# Tuning a nanobody against rat beta-microseminoprotein

The target is rat beta-microseminoprotein, a small, disulfide-rich secreted protein. The site in question is made mostly of beta strands, with some adjoining loops.

Target sequence: ACSIQRLKRLPNEKSDECTDVDGGKHVLNTYWQKNCEWCFCEKTAITCCTKTLIPVSYDKKRCQRQFHSENCTYSVVERTNPGKTCPVNGWTI

Starting nanobody (VHH): QVQLVESGGGMVQPGGSLRLSCAASGFLISYFNMHWVRRAPGKGPEWVSTIMSSGGYVYYADSVKGRFTISRDNAKNTLYLQMNSLKPEDTALYYCAKSSGNGRFREYDFLYWGQGTQVTVSS

Predicted structure:
Amino acid sequence: ACSIQRLKRLPNEKSDECTDVDGGKHVLNTYWQKNCEWCFCEKTAITCCTKTLIPVSYDKKRCQRQFHSENCTYSVVERTNPGKTCPVNGWTI
Amino acid sequence: QVQLVESGGGMVQPGGSLRLSCAASGFLISYFNMHWVRRAPGKGPEWVSTIMSSGGYVYYADSVKGRFTISRDNAKNTLYLQMNSLKPEDTALYYCAKSSGNGRFREYDFLYWGQGTQVTVSS
């Protein structure tokens, strides 16, 4: 999932940097990591996306995905028996 | 056809080093974001590192930052992962992965990956 922070810049502010919500400074057209996310600095926005392998092809009626923040991974398990894994036929990043 | 062949895995003791290689064919690695991904037993796949097609910037999962180094040799069409200070939690099947796109950050990229090379870190 991705979020976009639109940048508003002051008059006379020359900016080849982005300032993130925590005050960190980042160079235009670069990436940085925070927790399980990657962020990218553009002139008009900061875009942050979860950079985990996301399961996209599995039985969504019988199975649900689970996020594990300790290692930024997803697993896919049966909804009624979460101890049992489901097959995943495709992943994205 | 796209083919990725990983090699260089093996058994090492904690604190040891290994260098993984990924020979690519069917495409030029310089045109695509390339990744290392690992899968520990019983767990889902975990992103390890990326080298970007544009600018050559490199990025690492927090768990490996400072210990692992991704690189590529465009003339040999080969991706590398130098792994130092290995820990038992690094034990996994390591895959080389190619994104379907060439660096668009905001879009999901399907991954192509090889068969993997096993890394086992134990005393």
């Amino acid at each position: 999932a991705c979020s976009i922070q639109r940048l508003k810049r002051l008059p006379n502010e020359k900016s080849d940097e982005c300032t993130d919500v925590d005050g960190g400074k980042h160079v235009l057209n670069t990436y940085w990591q925070k927790n399980c996310e990657w962020c990218f600095c553009e002139k008009t926005a900061i875009t942050c996306c979860t950079k985990t392998l996301i399961p996209v092809s599995y039985d969504k009626k019988r199975c649900q995905r689970q996020f594990h923040s300790e290692n930024c991974t997803y697993s896919v398990v049966e909804r009624t028996n979460p101890g049992k894994t489901c097959p995943v036929n495709g992943w994205t990043i | 056809q796209v083919q990725l062949v990983e090699s260089g895995g093996g058994m090492v003791q904690p604190g040891g080093s290994l260098r993984l290689s990924c020979a690519a064919s069917g495409f030029l690695i310089s045109y695509f974001n390339m990744h290392w991904v690992r899968r520990a037993p019983g767990k889902g796949p975990e992103w390890v590192s990326t080298i970007m097609s544009s600018g050559g910037y490199v990025y690492y999962a927090d768990s490996v930052k400072g210990r692992f180094t991704i690189s590529r040799d465009n003339a040999k069409n080969t991706l590398y992962l130098q792994m130092n200070s290995l820990k038992p939690e690094d034990t996994a099947l390591y895959y080389c992965a190619k994104s379907s796109g060439n660096g668009r950050f905001r879009e999901y990229d399907f991954l192509y990956w090889g068969q993997g090379t096993q890394v086992t870190v134990s005393s």

Every effect here rests on how a predicted interface is rated, so structures and outcomes alike are computed, not measured. Numbering runs sequentially along each chain and follows no antibody scheme. Each round makes its swaps on the best design so far, which I call the baseline.

## Round 1: Y108G/D109P/L111D

All three swaps sit in the binder's CDR3. Tyr108 rests against target Ile54 and Thr92, Asp109 shares a backbone hydrogen bond with target Ile93, and Leu111 contacts target Leu53 and Ile93.

Compared with the baseline, this binder shows a large loss of predicted affinity and is dropped. No reliable pose emerges. Plausibly, glycine removes aromatic packing, proline restricts the backbone and lacks an amide hydrogen, and aspartate brings charge to a greasy patch, but their effects can't be separated here.

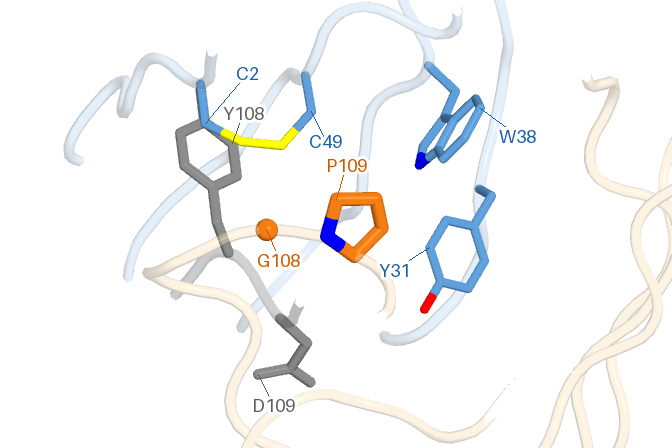
D109P and Y108G with the old binder laid onto the new pose, showing old side chains in gray, new ones in orange, and target Cys2, Tyr31, Trp38 and Cys49 in blue. The close-ups each come from a single predicted structure, whose polar contacts are dashed; only those that persist from model to model count as bonds in the text.

## Round 2: H35V

His35, in CDR1, only grazes target Ile93.

The H35V variant roughly keeps its predicted affinity, so the baseline stands. Val35 packs against Ile93, and in a shifted pose binder Met52 reaches target Cys2, Thr47 and Cys49. Hydrogen bonds to target Gln33 and Ile93 disappear, which may cancel those gains.

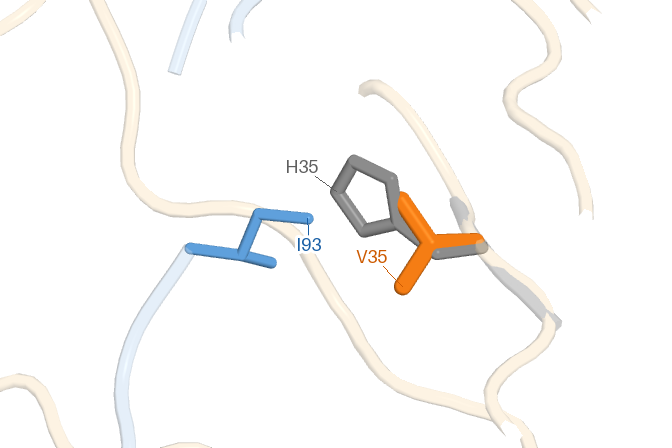
H35V beside target Ile93, with the old binder overlaid on the new pose.

## Round 3: L111E

This swap changes only Leu111, the CDR3 residue lying against target Leu53 and Ile93.

Here's my read on the prediction for L111E: probably a large loss in affinity, so leucine stays. The binder has no dependable pose. The likely cause is the cost of burying a carboxylate among hydrophobic side chains, which also fits the aspartate in round 1.

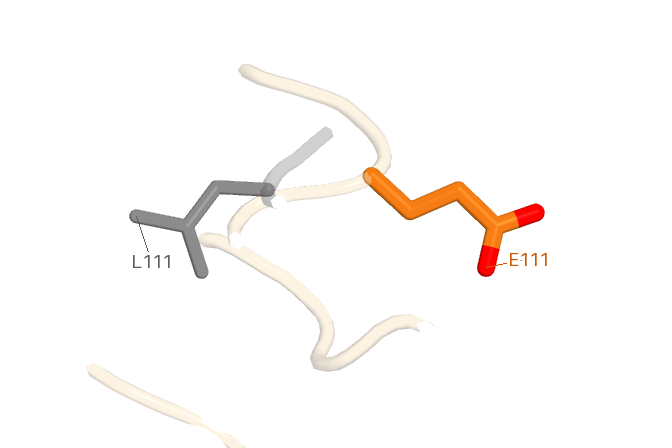
L111E, with the old binder overlaid on the new pose and no target residue near enough to draw.

## Round 4: Y31D/G55K/F110I

The binder's Tyr31 (CDR1) and Gly55 (CDR2) make no consistent contact, while Phe110 (CDR3) leans on target Thr92.

Predicted affinity after these swaps: improved, making this the new baseline. Lys55 forms a salt bridge with target Glu42, Ile110 skims target Trp91 and Thr92, and Asp31 has no steady partner. Elsewhere, binder Tyr57 meets target Phe40, and binder Arg106 pairs backbones with target Cys2. The salt bridge is an appealing explanation, though no variant isolates it.

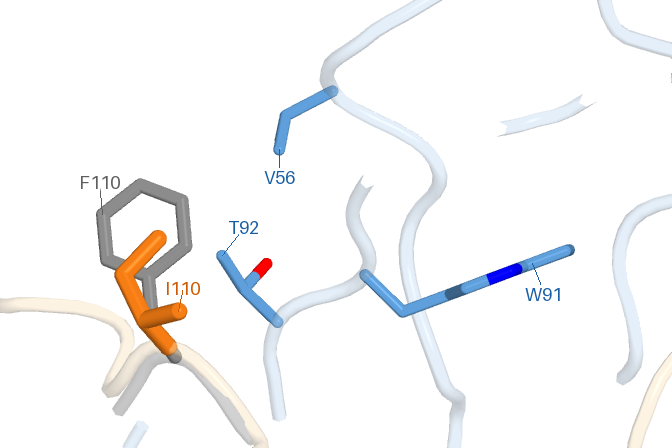
F110I near target Val56, Trp91 and Thr92, with the old binder overlaid on the new pose.

## Round 5: I29L/F32E/Y57K/D109E

Ile29 and Phe32 in CDR1 have no regular target partners. Tyr57 in CDR2 touches target Phe40, and Asp109 in CDR3 bonds to the backbone of target Ile93.

The modelled complex is likely much tighter than with the baseline, and all four swaps carry forward. Yet Lys57 still touches Phe40, Glu109 keeps the backbone bond, and the CDR1 pair stays unengaged. Another positive charge near target Glu42 may help, but these contacts don't explain so large a gain.

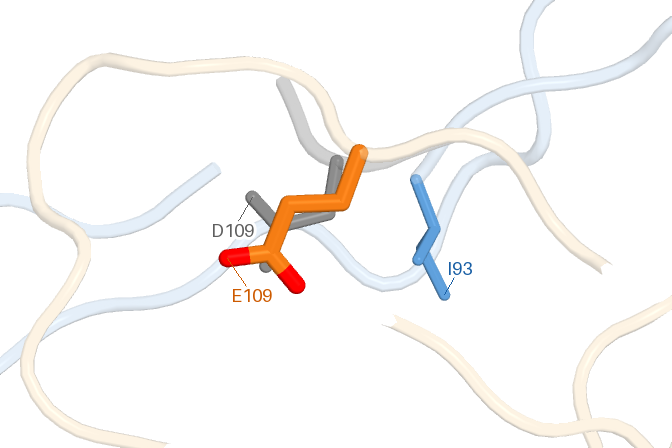
D109E beside target Ile93.

## Round 6: G103S

Gly103 lies in CDR3 and has no stable contact with the target.

What happens to predicted binding with G103S is that it goes down sharply, so glycine stays. Ser103 finds no partner either, but binder Met52 and Tyr59 both leave target Trp38, and Tyr59 trades target Tyr31 for Lys51. My guess is that glycine permits a loop shape that serine disfavors, with consequences across the interface.

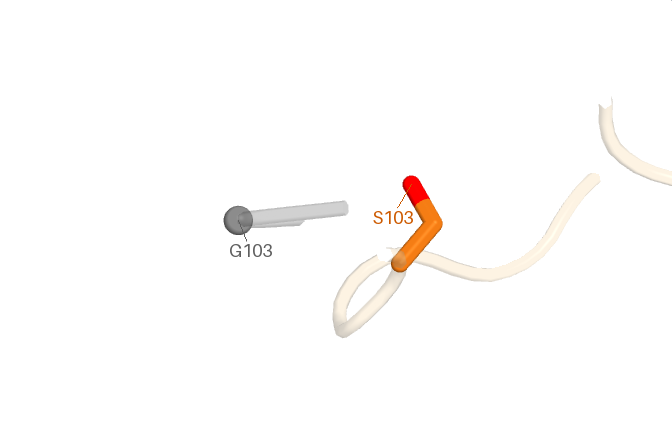
G103S, with the old binder overlaid on the new pose and no target residue within drawing range.

## Round 7: V58I/Y108T/E109D

Val58 in CDR2 brushes target Tyr31. In CDR3, Tyr108 now sits against target Ala1 and Ile54, and Glu109 holds the backbone of target Ile93.

Against the baseline, this binder shows a large loss of computed affinity and is set aside. Ile58 lightly touches target Tyr31 and Trp38, Asp109 keeps the backbone bond, and Thr108 contacts target Thr92 instead of its former partners. Threonine probably can't span the surface the ring covers, although shortening residue 109 could matter too.

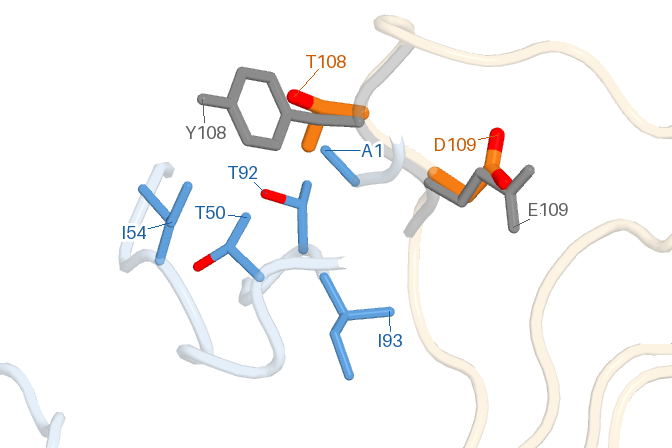
Y108T and E109D with target Ala1, Thr50, Ile54, Thr92 and Ile93.

## Round 8: V58F

Here CDR2's Val58, with its glancing contact to target Tyr31, changes alone.

The V58F variant keeps about the same predicted affinity and isn't adopted. Phe58 still only brushes Tyr31, suggesting that the extra bulk finds little to grip.

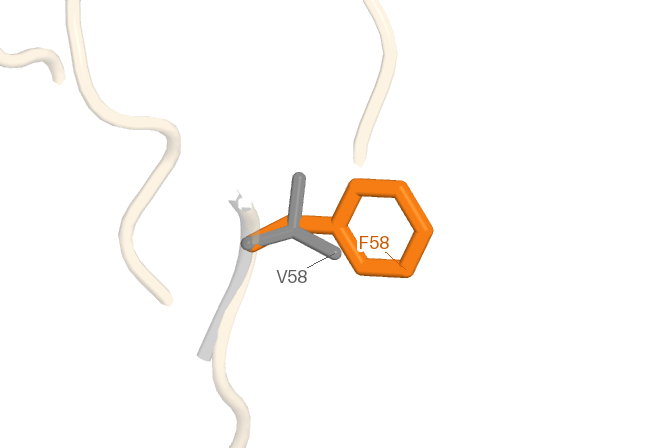
V58F, with no target residue close enough to draw.

## Round 9: F105L

Phe105 in CDR3 lies against target Ser3 and Ile4, on the N-terminal strand.

My read on the modelled affinity of F105L: probably no real difference, so the baseline holds. Leu105 keeps the Ile4 contact and gives up Ser3. A nonpolar side chain seems sufficient here, even without a ring.

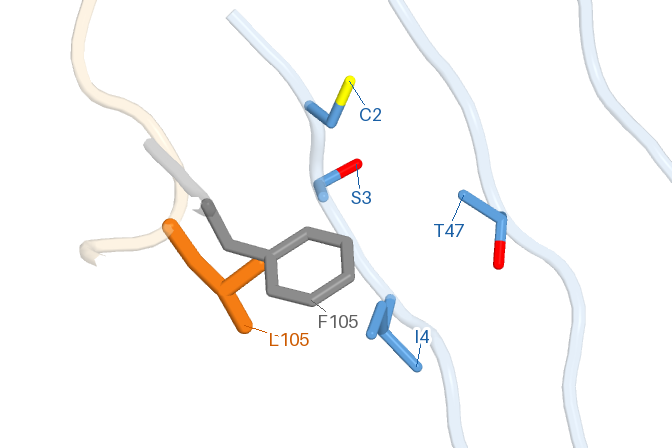
F105L with target Cys2, Ser3, Ile4 and Thr47.

## Round 10: K55G/E107F/Y108A/E109D

In this baseline, CDR2's Lys55 only just reaches target Glu42. In CDR3, Glu107 grazes target Ala1, Tyr108 covers target Ala1 and Ile54, and Glu109 pairs backbones with target Ile93.

Expected affinity after these swaps: greatly reduced, and none is kept. The pose is too uncertain to read contacts from. Losing the Tyr108 ring fits rounds 1 and 7, but each of these tests includes other swaps, and this one also removes a positive charge near Glu42.

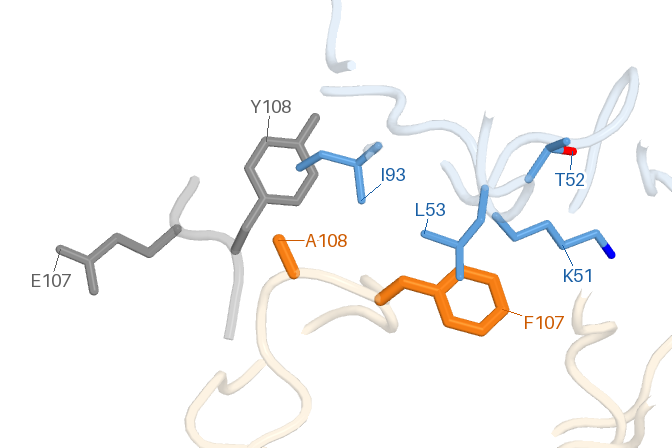
Y108A and E107F with target Lys51, Thr52, Leu53 and Ile93, the old binder overlaid on the new pose.

## Round 11: L28T/E32Y/K57S/E109D

Leu28 and Glu32 in CDR1 lack steady contacts. Lys57 in CDR2 rests on target Phe40, and Glu109 in CDR3 bonds to target Ile93.

The predicted complex is likely looser than with the baseline, which stays. Ser57 loses Phe40, Thr28 and Tyr32 remain unengaged, and Asp109 retains the backbone bond. Serine may simply be too short. However, E109D appears in rounds 7 and 10 as well, so it remains a suspect.

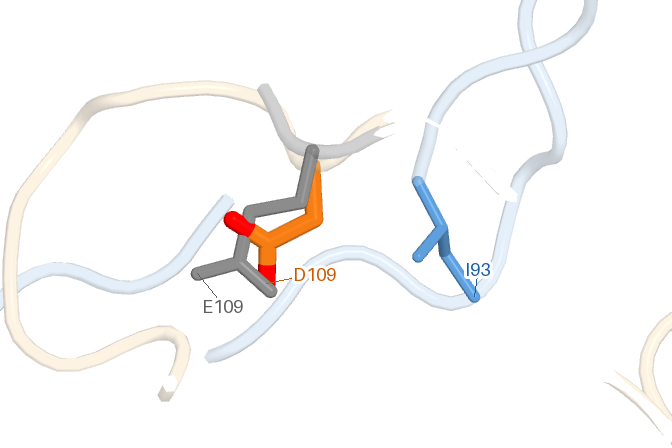
E109D beside target Ile93.

## Round 12: H35V

The swap from round 2 returns on the current baseline, where CDR1's His35 still just skims target Ile93.

This time predicted binding goes down slightly, and histidine stays. Val35 again packs against Ile93 and the pose again shifts, gaining contacts with target Cys2 and Cys49 while binder Met52 leaves target Trp38 and binder Tyr60 loses its hydrogen bond to target Tyr31. In both backgrounds, closer local packing appears to carry a price elsewhere.

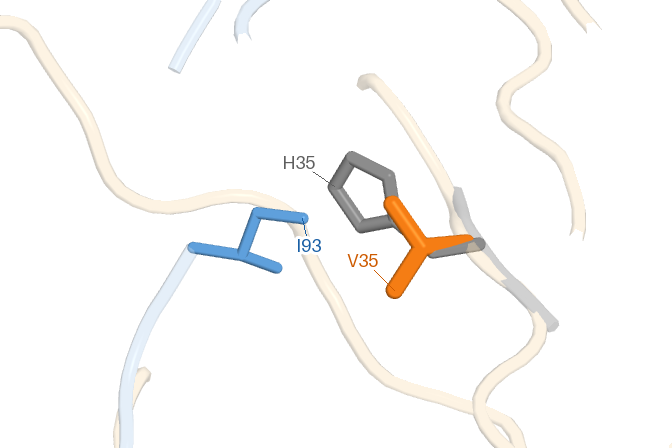
H35V and target Ile93, with the old binder superimposed on the new pose.

## Round 13: Y59V

Tyr59 in CDR2 contacts an aromatic cluster on the target: Tyr31, Trp38 and Phe40.

The Y59V variant gains predicted affinity and becomes the baseline. Val59 keeps Tyr31 and Trp38 but no longer reaches Phe40. The contacts alone don't explain the gain; perhaps a compact, strand-friendly side chain fits more easily against those rings.

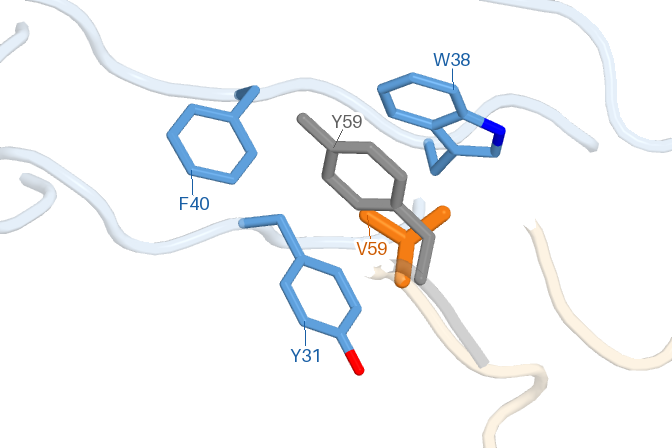
Y59V with target Tyr31, Trp38 and Phe40.

## Round 14: E107F

Glu107 in CDR3 makes only marginal contact with target Ala1.

Here's my read on E107F: probably no real difference in predicted affinity, so glutamate stays. Phe107 merely grazes target Ala1 and Ile93, which suggests a peripheral position.

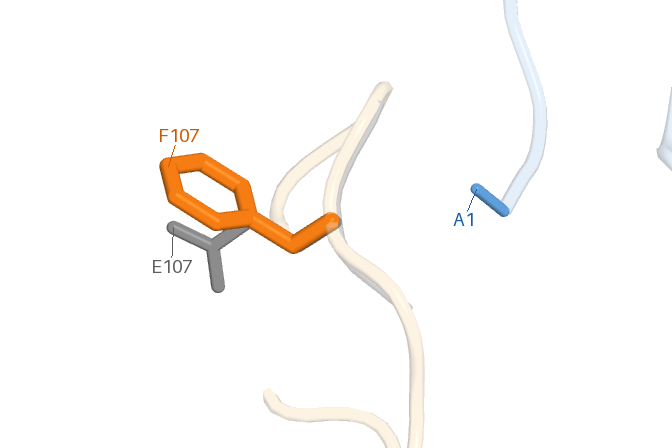
E107F beside target Ala1.

## The resulting design

The best design is the one from round 13, carrying I29L/Y31D/F32E/G55K/Y57K/Y59V/D109E/F110I. It is predicted to bind far better than the starting nanobody, and its interface is modelled with confidence.

Final sequence: QVQLVESGGGMVQPGGSLRLSCAASGFLLSDENMHWVRRAPGKGPEWVSTIMSSKGKVVYADSVKGRFTISRDNAKNTLYLQMNSLKPEDTALYYCAKSSGNGRFREYEILYWGQGTQVTVSS

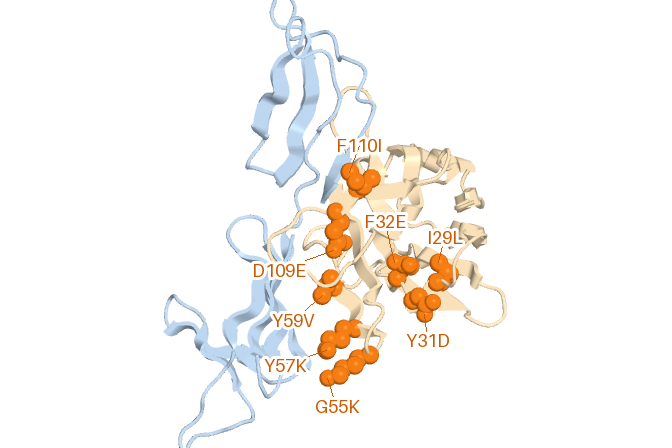
The whole final complex, with the target in pale blue, the binder in pale orange and side chains that differ from the start as orange spheres.

## What this target wants

The predictions favor hydrophobic cover for target Leu53 and Trp91, supplied by binder Leu111 and framework residues Val37, Pro45 and Trp113. They also appear to favor a large ring at binder position 108, where tyrosine spans target Ala1, Thr50, Ile54, Thr92 and Ile93. CDR3 holds both ends of the target chain through backbone hydrogen bonds, from binder Arg106, Glu109 and Leu111 to target Cys2, Ile93 and Trp91, respectively.

In CDR2, they favor valine over tyrosine at position 59, against target Tyr31 and Trp38. Binder Lys55 and Lys57 both form salt bridges with target Glu42 in the final model, although these lysines, like Glu109, are only ever tested in combination. Binder positions 58, 105 and 107 tolerate the single swaps tried.

The clearest things to avoid in the binder, going by the predictions, are an acidic residue at 111 and serine in place of Gly103. I'd also be wary of shrinking Tyr108, putting proline into the backbone-paired stretch of CDR3, or adding packing at position 35 that shifts the whole pose.